# Designing an antibody Fv against HypA

The target is the bacterial hydrogenase maturation nickel metallochaperone HypA.

Target sequence: MCDCGSSRTPGSGPFASGRELVEFVLNAHGGTVALSELPGGGLEHDCQGCGSHFVLKTFVQSCPACGGVHAVSPPRADDPQAIQYAGKDFALQLAA

Starting Fv, with heavy (H:) and light (L:) chains each numbered sequentially: VH: QITLKESGPTLVKPTQTLTLTCTFSGFSLTTSYLEISWIRQPPGKALEWLASIFSYGFKLYNPSLKSRLTVTKDTSKNQVVLTMTNMDPVDTATYYCARSLGFGFDYWGQGTLVTVSS VL: DIQMTQSPSSLSTSVGDRVTITCRASQDIGDFLAWYQQKPGKAPKLLIYDATSLQSGVASRFSGSGSGTDFTFTISSLQPEDVATYFCQQEYLFIPTFGQGTKLEIK

Computed backbone of the complex, before any changes:
Amino acid sequence: MCDCGSSRTPGSGPFASGRELVEFVLNAHGGTVALSELPGGGLEHDCQGCGSHFVLKTFVQSCPACGGVHAVSPPRADDPQAIQYAGKDFALQLAA
Amino acid sequence: QITLKESGPTLVKPTQTLTLTCTFSGFSLTTSYLEISWIRQPPGKALEWLASIFSYGFKLYNPSLKSRLTVTKDTSKNQVVLTMTNMDPVDTATYYCARSLGFGFDYWGQGTLVTVSS
Amino acid sequence: DIQMTQSPSSLSTSVGDRVTITCRASQDIGDFLAWYQQKPGKAPKLLIYDATSLQSGVASRFSGSGSGTDFTFTISSLQPEDVATYFCQQEYLFIPTFGQGTKLEIK
């Protein structure tokens, strides 16, 4: 698909880095988006931190092998290529 | 040709539940990146987003109204349904359904005025 | 919650004049901003998306600029059919919010 006339690709829009997108999704709607389940049982992908295969079942999730935090935004939540990674030094911090 | 149309009651009493149906044609609920949203406009005031449903079934609600709102879809009928409980006169507005493929709301229904009064 | 503040709230000008409307977001929203035209009794019509991209079928006299918090909508040469209310909309944080609108009239 040609992406003519859109800037909504990885590295575009208000969150160019993977960590910033992860933080954005984590905080959306007071944290309720992050905990919501993705449809169809989730998105299969390889952890960007350690390479371990896992299914992203919620909009934000830690890799079960290494703890690497991944997220996908609602507009792109049916596309495994849209999954972003927060980097090796990021840890989940859930607000009460 | 892409169209959306809102249908439902135009007059409801306070405390009643409003049910509105958005029926659309020219595209399918299985369209990639599709979002169908309900947006209302009180007379003379700014538009207010109420709820969205995505092609894969995920839903988002305006946090200030979330306890009163439910959105559902029926893919075979090309319909999205909004339910809003405990209506009040301040909810009097024109209610729109609109679609987005991630680049603004590019198609809107004509809107339906819902008046809430005794 | 992201507040969108438009200015001016109303504007009266002549056919052929350049029209400028501004929209300010309460926080950085990147380029996630759209502009709409709404005529009385009608649904909004999308003119500009992603701050600067012209929607298909929209006249080239309409344009948008800006990023971050400050955005501008321009009509290069006002036409009689451009009498309407114009408003911005952001989709940062997945909660669309709309400006209150700018009512454009011809003198």

All structures and binding outcomes here are computed predictions, not measurements.

## CDR-L3 and CDR-H2

Problem: Would dropping L:Phe94 to Tyr from the panel mean missing a better predicted binder?

Solution: Yes, it is predicted to bind far better and becomes the current lead. This CDR-L3 residue still packs against target Phe24, Ala28, Pro74 and Pro75, leaves Ser73, and gains a hydrogen bond from its backbone to His29. The pose shifts, bringing H:Phe58 onto target Val33. The benefit may come from this repositioning, since the added hydroxyl has no evident partner.

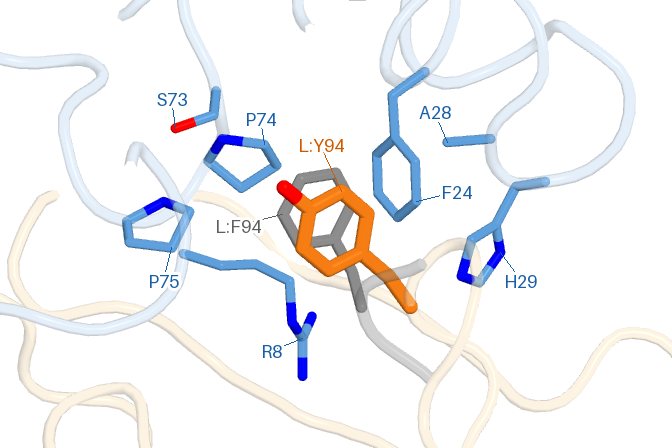
L:Phe94 (gray) to Tyr (orange), with target residues including Phe24, Ala28, His29 and Pro74 in blue. Each close-up shows one of several predicted models, with close polar atoms joined by dashes; the discussion ignores those that don't recur across predictions.

Problem: Does the variant combining H:Phe58 to Leu and L:Tyr94 to Phe bind more tightly than the current lead?

Solution: No, predicted binding is far weaker, and no reliable pose emerges. In the lead, H:Phe58 of CDR-H2 lies against target Val33, Ser36, Phe59 and Pro74. Leucine may cover that surface less well, but the variant also undoes the helpful tyrosine, so the blame cannot be apportioned.

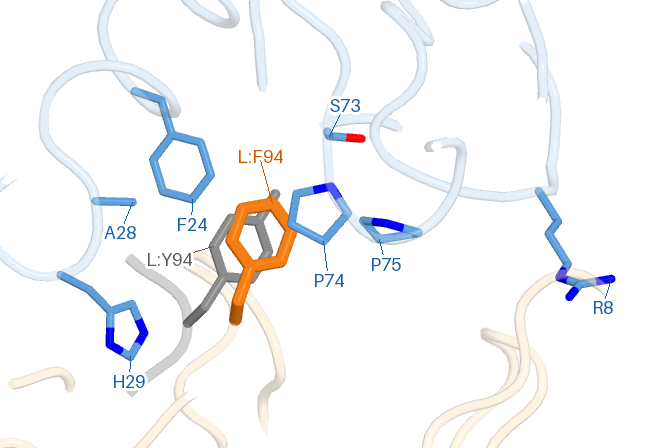
L:Tyr94 to Phe, with target Phe24, Ala28, His29 and Pro74.

Problem: Will L:Tyr94 to Asn let the binder engage the target more strongly?

Solution: No, it is predicted to engage far less strongly, and its placement is uncertain. A small, polar amide probably cannot replace the ring's packing against target Phe24, Ala28, Pro74 and Pro75.

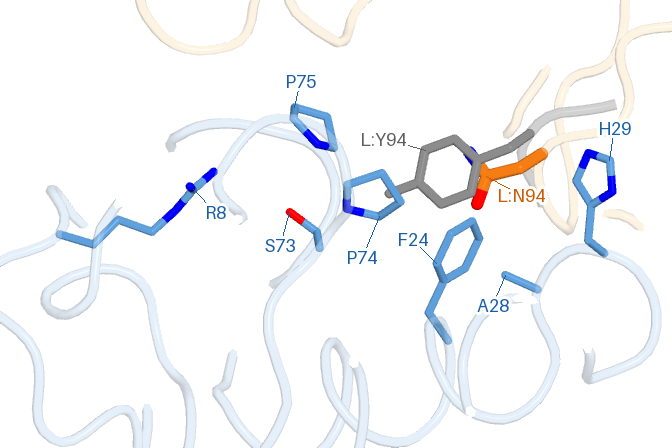
L:Tyr94 to Asn, with target Phe24, Ala28, Pro74 and Pro75.

Problem: Does the H:Tyr56 to Lys variant retain less affinity than the current lead?

Solution: Yes, its computed affinity is far lower, with no dependable pose. This CDR-H2 tyrosine rests against target Pro39, Pro74, Ala77 and Asp78 and hydrogen-bonds to the Pro74 backbone. Lysine could in principle pair with Asp78, but it lacks the flat ring that seems to suit these prolines.

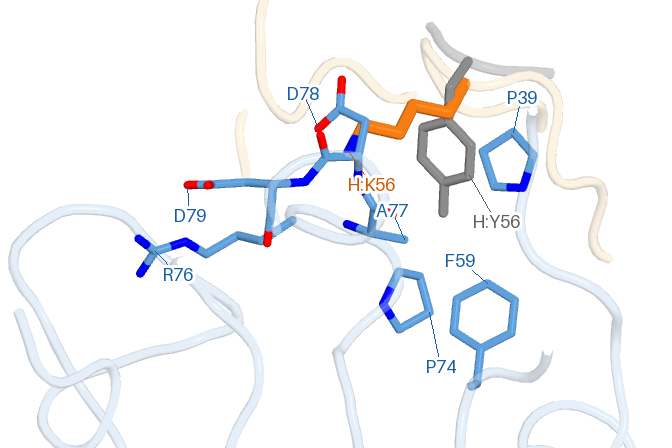
H:Tyr56 to Lys, laid onto the lead's pose, with target Pro39, Pro74, Ala77 and Asp78.

## Around target Phe24 and His29

Problem: Suppose we leave out L:Leu93 to Gly. Do we miss a better binder?

Solution: No, drop it; predicted binding declines. The CDR-L3 leucine packs against target Phe24, Asn27 and Ala28, whereas glycine only grazes Phe24 in a shifted pose. Removing the side chain may also loosen the loop.

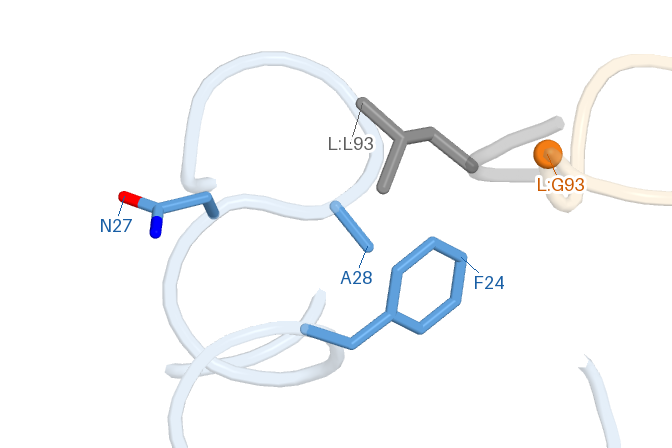
L:Leu93 to Gly, with target Phe24, Asn27 and Ala28.

Problem: Does the H:Leu60 to His variant bind HypA more tightly than the current lead?

Solution: No, modelled binding is far weaker, even though H:Phe103 picks up contact with target Arg8. The CDR-H2 leucine sits against target His29, which the new histidine hardly reaches. That target ring appears to prefer a nonpolar neighbour here.

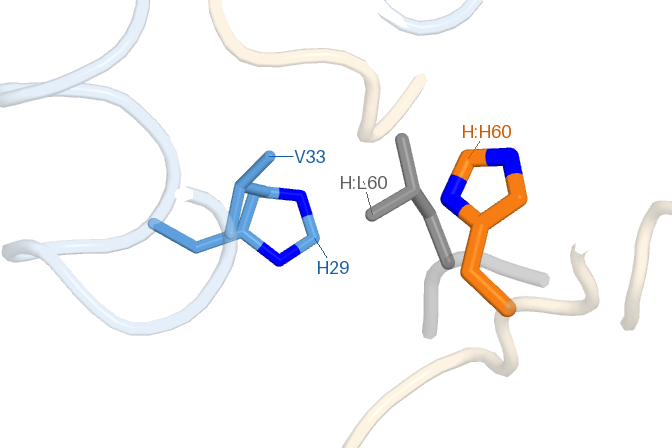
H:Leu60 to His, with target His29 and Val33.

## The heavy-chain loops and target Pro74 to Asp79

Problem: Will H:Tyr33 to Glu strengthen the binder's hold on the target?

Solution: Yes, the predicted hold is stronger, and this variant becomes the current lead. The CDR-H1 tyrosine lies against target Pro75 and Arg76; glutamate keeps the Pro75 contact and adds a backbone-to-backbone hydrogen bond with it. As the pose shifts, H:Ser32 gains hydrogen bonds to target Asp78 and the Pro75 backbone, while H:Phe54 and L:Tyr94 leave Pro75. The new bonds plausibly outweigh the lost packing, and a negative charge should suit the neighbourhood of Arg76.

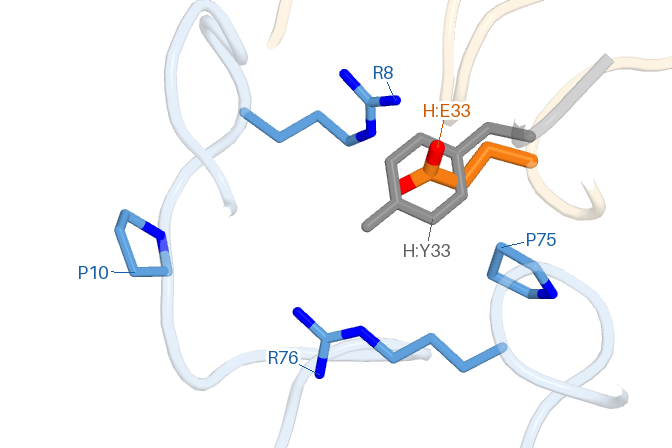
H:Tyr33 to Glu, with target Arg8, Pro10, Pro75 and Arg76.

Problem: With H:Ser32 to Arg and L:Leu93 to Gly together, does the binder retain less affinity?

Solution: Yes, it is predicted to retain less. Arginine trades the serine's hydrogen bonds for a salt bridge to target Asp79 and sits near the like charge of Arg76. Glycine loses the leucine's packing and its backbone bond to target His29. The pose shifts and other contacts rearrange, so either mutation could be responsible.

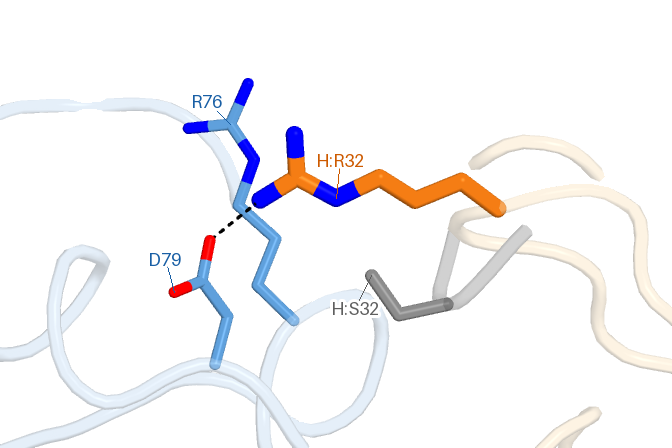
H:Ser32 to Arg, with the old binder laid onto the new pose beside target Arg76 and Asp79.

Problem: Would discarding H:Tyr56 to Glu cost us a better binder?

Solution: No, predicted binding falls sharply, and the model finds no convincing pose. In the current lead, the ring contacts target Pro39, Phe59, Pro74 and Ala77, a nonpolar surface that probably accommodates a carboxylate poorly.

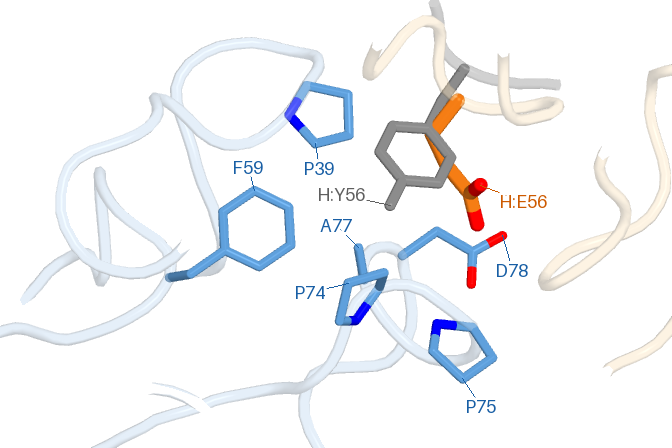
H:Tyr56 to Glu, laid onto the lead's pose, with target Pro39, Phe59, Pro74 and Ala77.

## Backbone contacts with target His29

Problem: Does L:Leu93 to Gly alone, now in the lead carrying H:Glu33, give tighter binding?

Solution: No, computed binding is far weaker. The backbone hydrogen bond with target His29 survives, but packing against Phe24, Asn27 and Ala28 disappears. H:Phe54 and L:Tyr94 regain target Pro75 without making up the difference. Glycine's flexibility may add to the cost of the missing side chain.

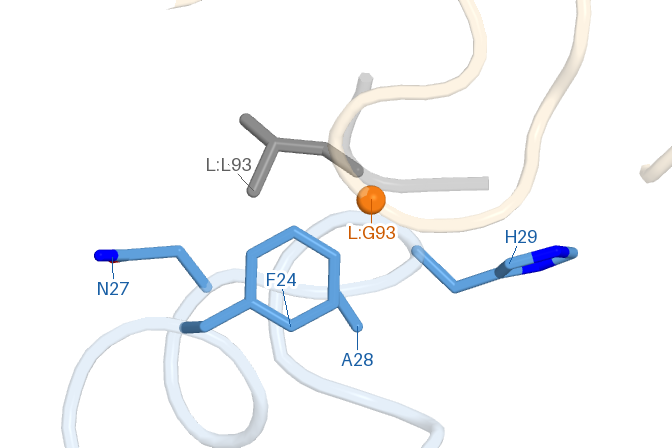
L:Leu93 to Gly, with target Phe24, Asn27, Ala28 and His29.

Problem: Will H:Tyr61 to Lys let the binder engage HypA more strongly?

Solution: No, it is predicted to engage about as strongly, so the lead stays. This CDR-H2 position goes from a backbone hydrogen bond with target His29 to a glancing contact, suggesting that the bond contributes little.

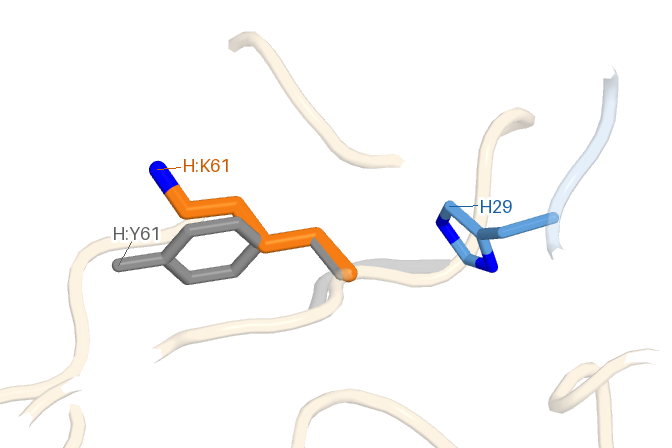
H:Tyr61 to Lys, with target His29.

## The loops surrounding target Pro74

Problem: Does the H:Tyr56 to Arg variant keep less affinity than the current lead?

Solution: Yes, far less is predicted, and no trustworthy pose results. Lysine, glutamate and arginine all fare badly here, which points to a need for tyrosine's ring, and perhaps its bond to the target Pro74 backbone, over either charge.

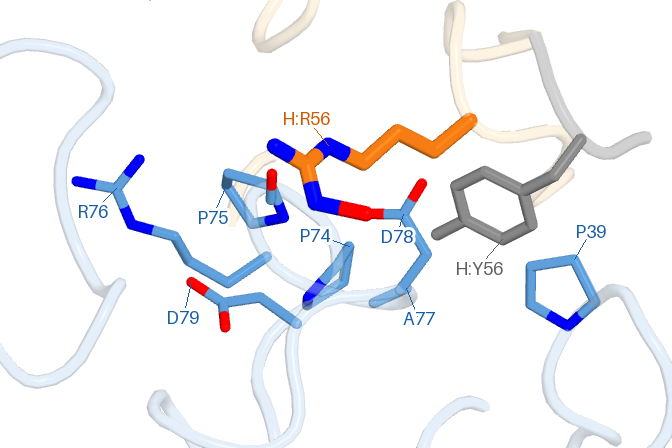
H:Tyr56 to Arg, with target Pro39, Pro74, Ala77 and Asp78.

Problem: If we skip the variant pairing H:Ser32 to Trp with H:Phe58 to Tyr, do we overlook a better binder?

Solution: No, expected binding drops steeply, and the complex cannot be modelled with confidence. Tryptophan may be too bulky where serine bonds to target Pro75 and Asp78, or the added hydroxyl may fit poorly near target Val33 and Phe59. This variant cannot separate the two.

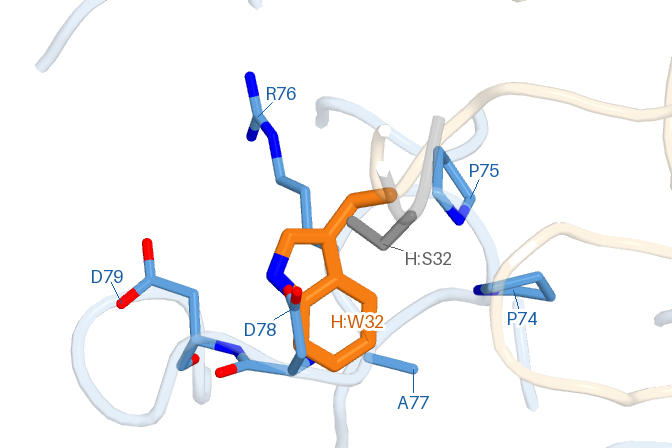
H:Ser32 to Trp, laid onto the lead's pose, with target Pro75, Arg76 and Asp78.

Problem: Does combining H:Ser32 to Arg with L:Tyr94 to Phe tighten binding?

Solution: No, predicted binding is weaker. Arginine again exchanges the serine's hydrogen bonds for a salt bridge to target Asp79. In the shifted pose, phenylalanine keeps the tyrosine's contacts with target Pro14, Phe24 and Pro74, adding Pro75 and a backbone bond to His29. The lost serine bonds are a plausible cause, though neither mutation is tested alone in this lead.

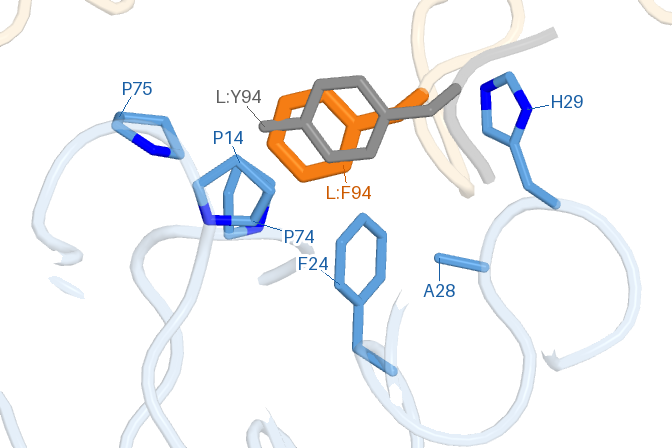
L:Tyr94 to Phe, with target Pro14, Phe24, His29, Pro74 and Pro75.

Problem: Will H:Phe58 to Met make the binder engage more strongly?

Solution: No, modelled binding is essentially unchanged, and the lead keeps phenylalanine. Methionine holds on to target Val33 and Phe59 while swapping Ser36 for Pro74. A long, flexible nonpolar side chain can apparently stand in for the ring.

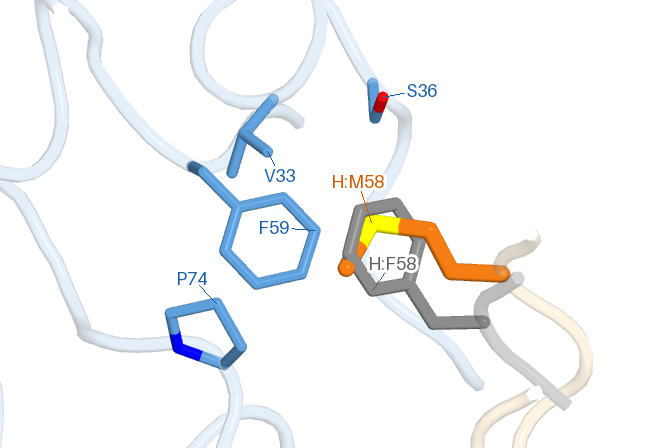
H:Phe58 to Met, with target Val33, Ser36, Phe59 and Pro74.

Problem: Does the variant with L:Leu93 to Gln and L:Tyr94 to Leu retain less affinity than the current lead?

Solution: No, it is predicted to hold more, and both mutations are carried forward. L:Gln93 keeps the backbone bond with target His29 but gives up the leucine's packing, so that packing is not indispensable. L:Leu94 keeps target Phe24 and Pro74, exchanges Pro14 for Ala28, and bonds to His29 through its backbone.

Elsewhere, H:Phe103 and L:Asp31 gain hydrogen bonds to target Arg8 and Ser12, respectively. L:Phe32 moves from target Ser12 to Phe24, and H:Tyr61 loses its bond to target His29. The light chain may simply seat better, but the credit belongs to the pair.

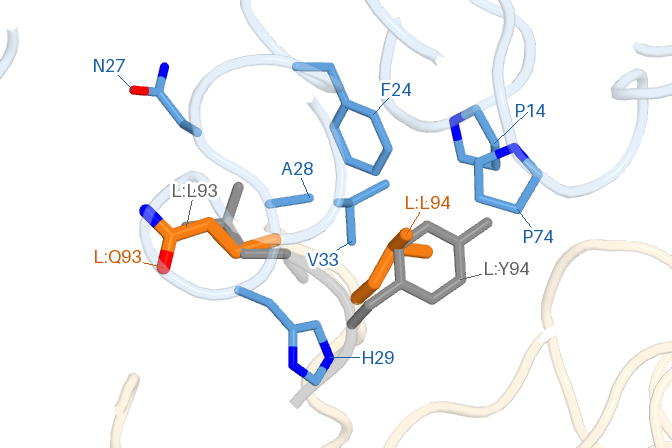
L:Leu93 to Gln and L:Tyr94 to Leu, with target Phe24, Asn27, Ala28, His29 and Pro74.

## The whole interface

The best design overall carries H:Tyr33 to Glu, L:Leu93 to Gln and L:Phe94 to Leu. It is predicted to bind far better than the start, with a confidently modelled interface.

Final sequence: VH: QITLKESGPTLVKPTQTLTLTCTFSGFSLTTSELEISWIRQPPGKALEWLASIFSYGFKLYNPSLKSRLTVTKDTSKNQVVLTMTNMDPVDTATYYCARSLGFGFDYWGQGTLVTVSS VL: DIQMTQSPSSLSTSVGDRVTITCRASQDIGDFLAWYQQKPGKAPKLLIYDATSLQSGVASRFSGSGSGTDFTFTISSLQPEDVATYFCQQEYQLIPTFGQGTKLEIK

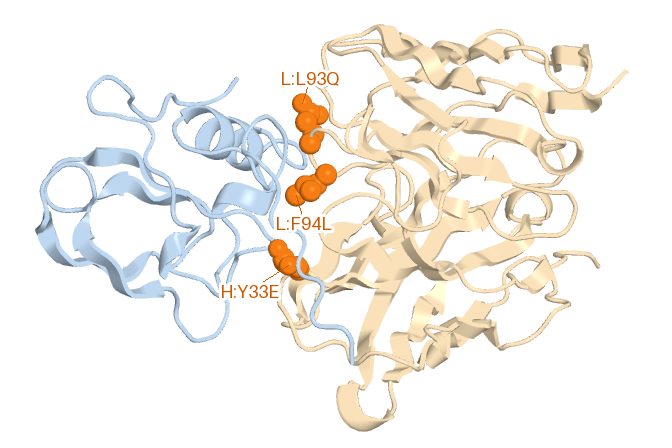
The final complex, with the target pale blue, the binder pale orange and side chains that differ from the start as orange spheres.

On the heavy chain, the predictions favor tyrosine at H:56, covering target Pro39, Phe59, Pro74 and Ala77 and bonding to the Pro74 backbone. They favor a large nonpolar residue, phenylalanine or methionine, at H:58, and leucine at H:60 against target His29. In CDR-H1 they prefer polar residues: a small serine at H:32 bonding to target Pro75 and Asp78, and glutamate at H:33, which forms a salt bridge with target Arg76 in the final model.

On the light chain, they favor a sizeable, largely nonpolar side chain at L:94 against target Phe24 and Pro74, with the CDR-L3 backbone bonding to target His29. Glutamine at L:93 with leucine at L:94 is the best pairing tried, followed by leucine with tyrosine.

The predictions argue against a charge at H:56, histidine at H:60, glycine at L:93 and asparagine at L:94. Bulky residues at H:32 also warrant caution, although they appear only alongside other mutations.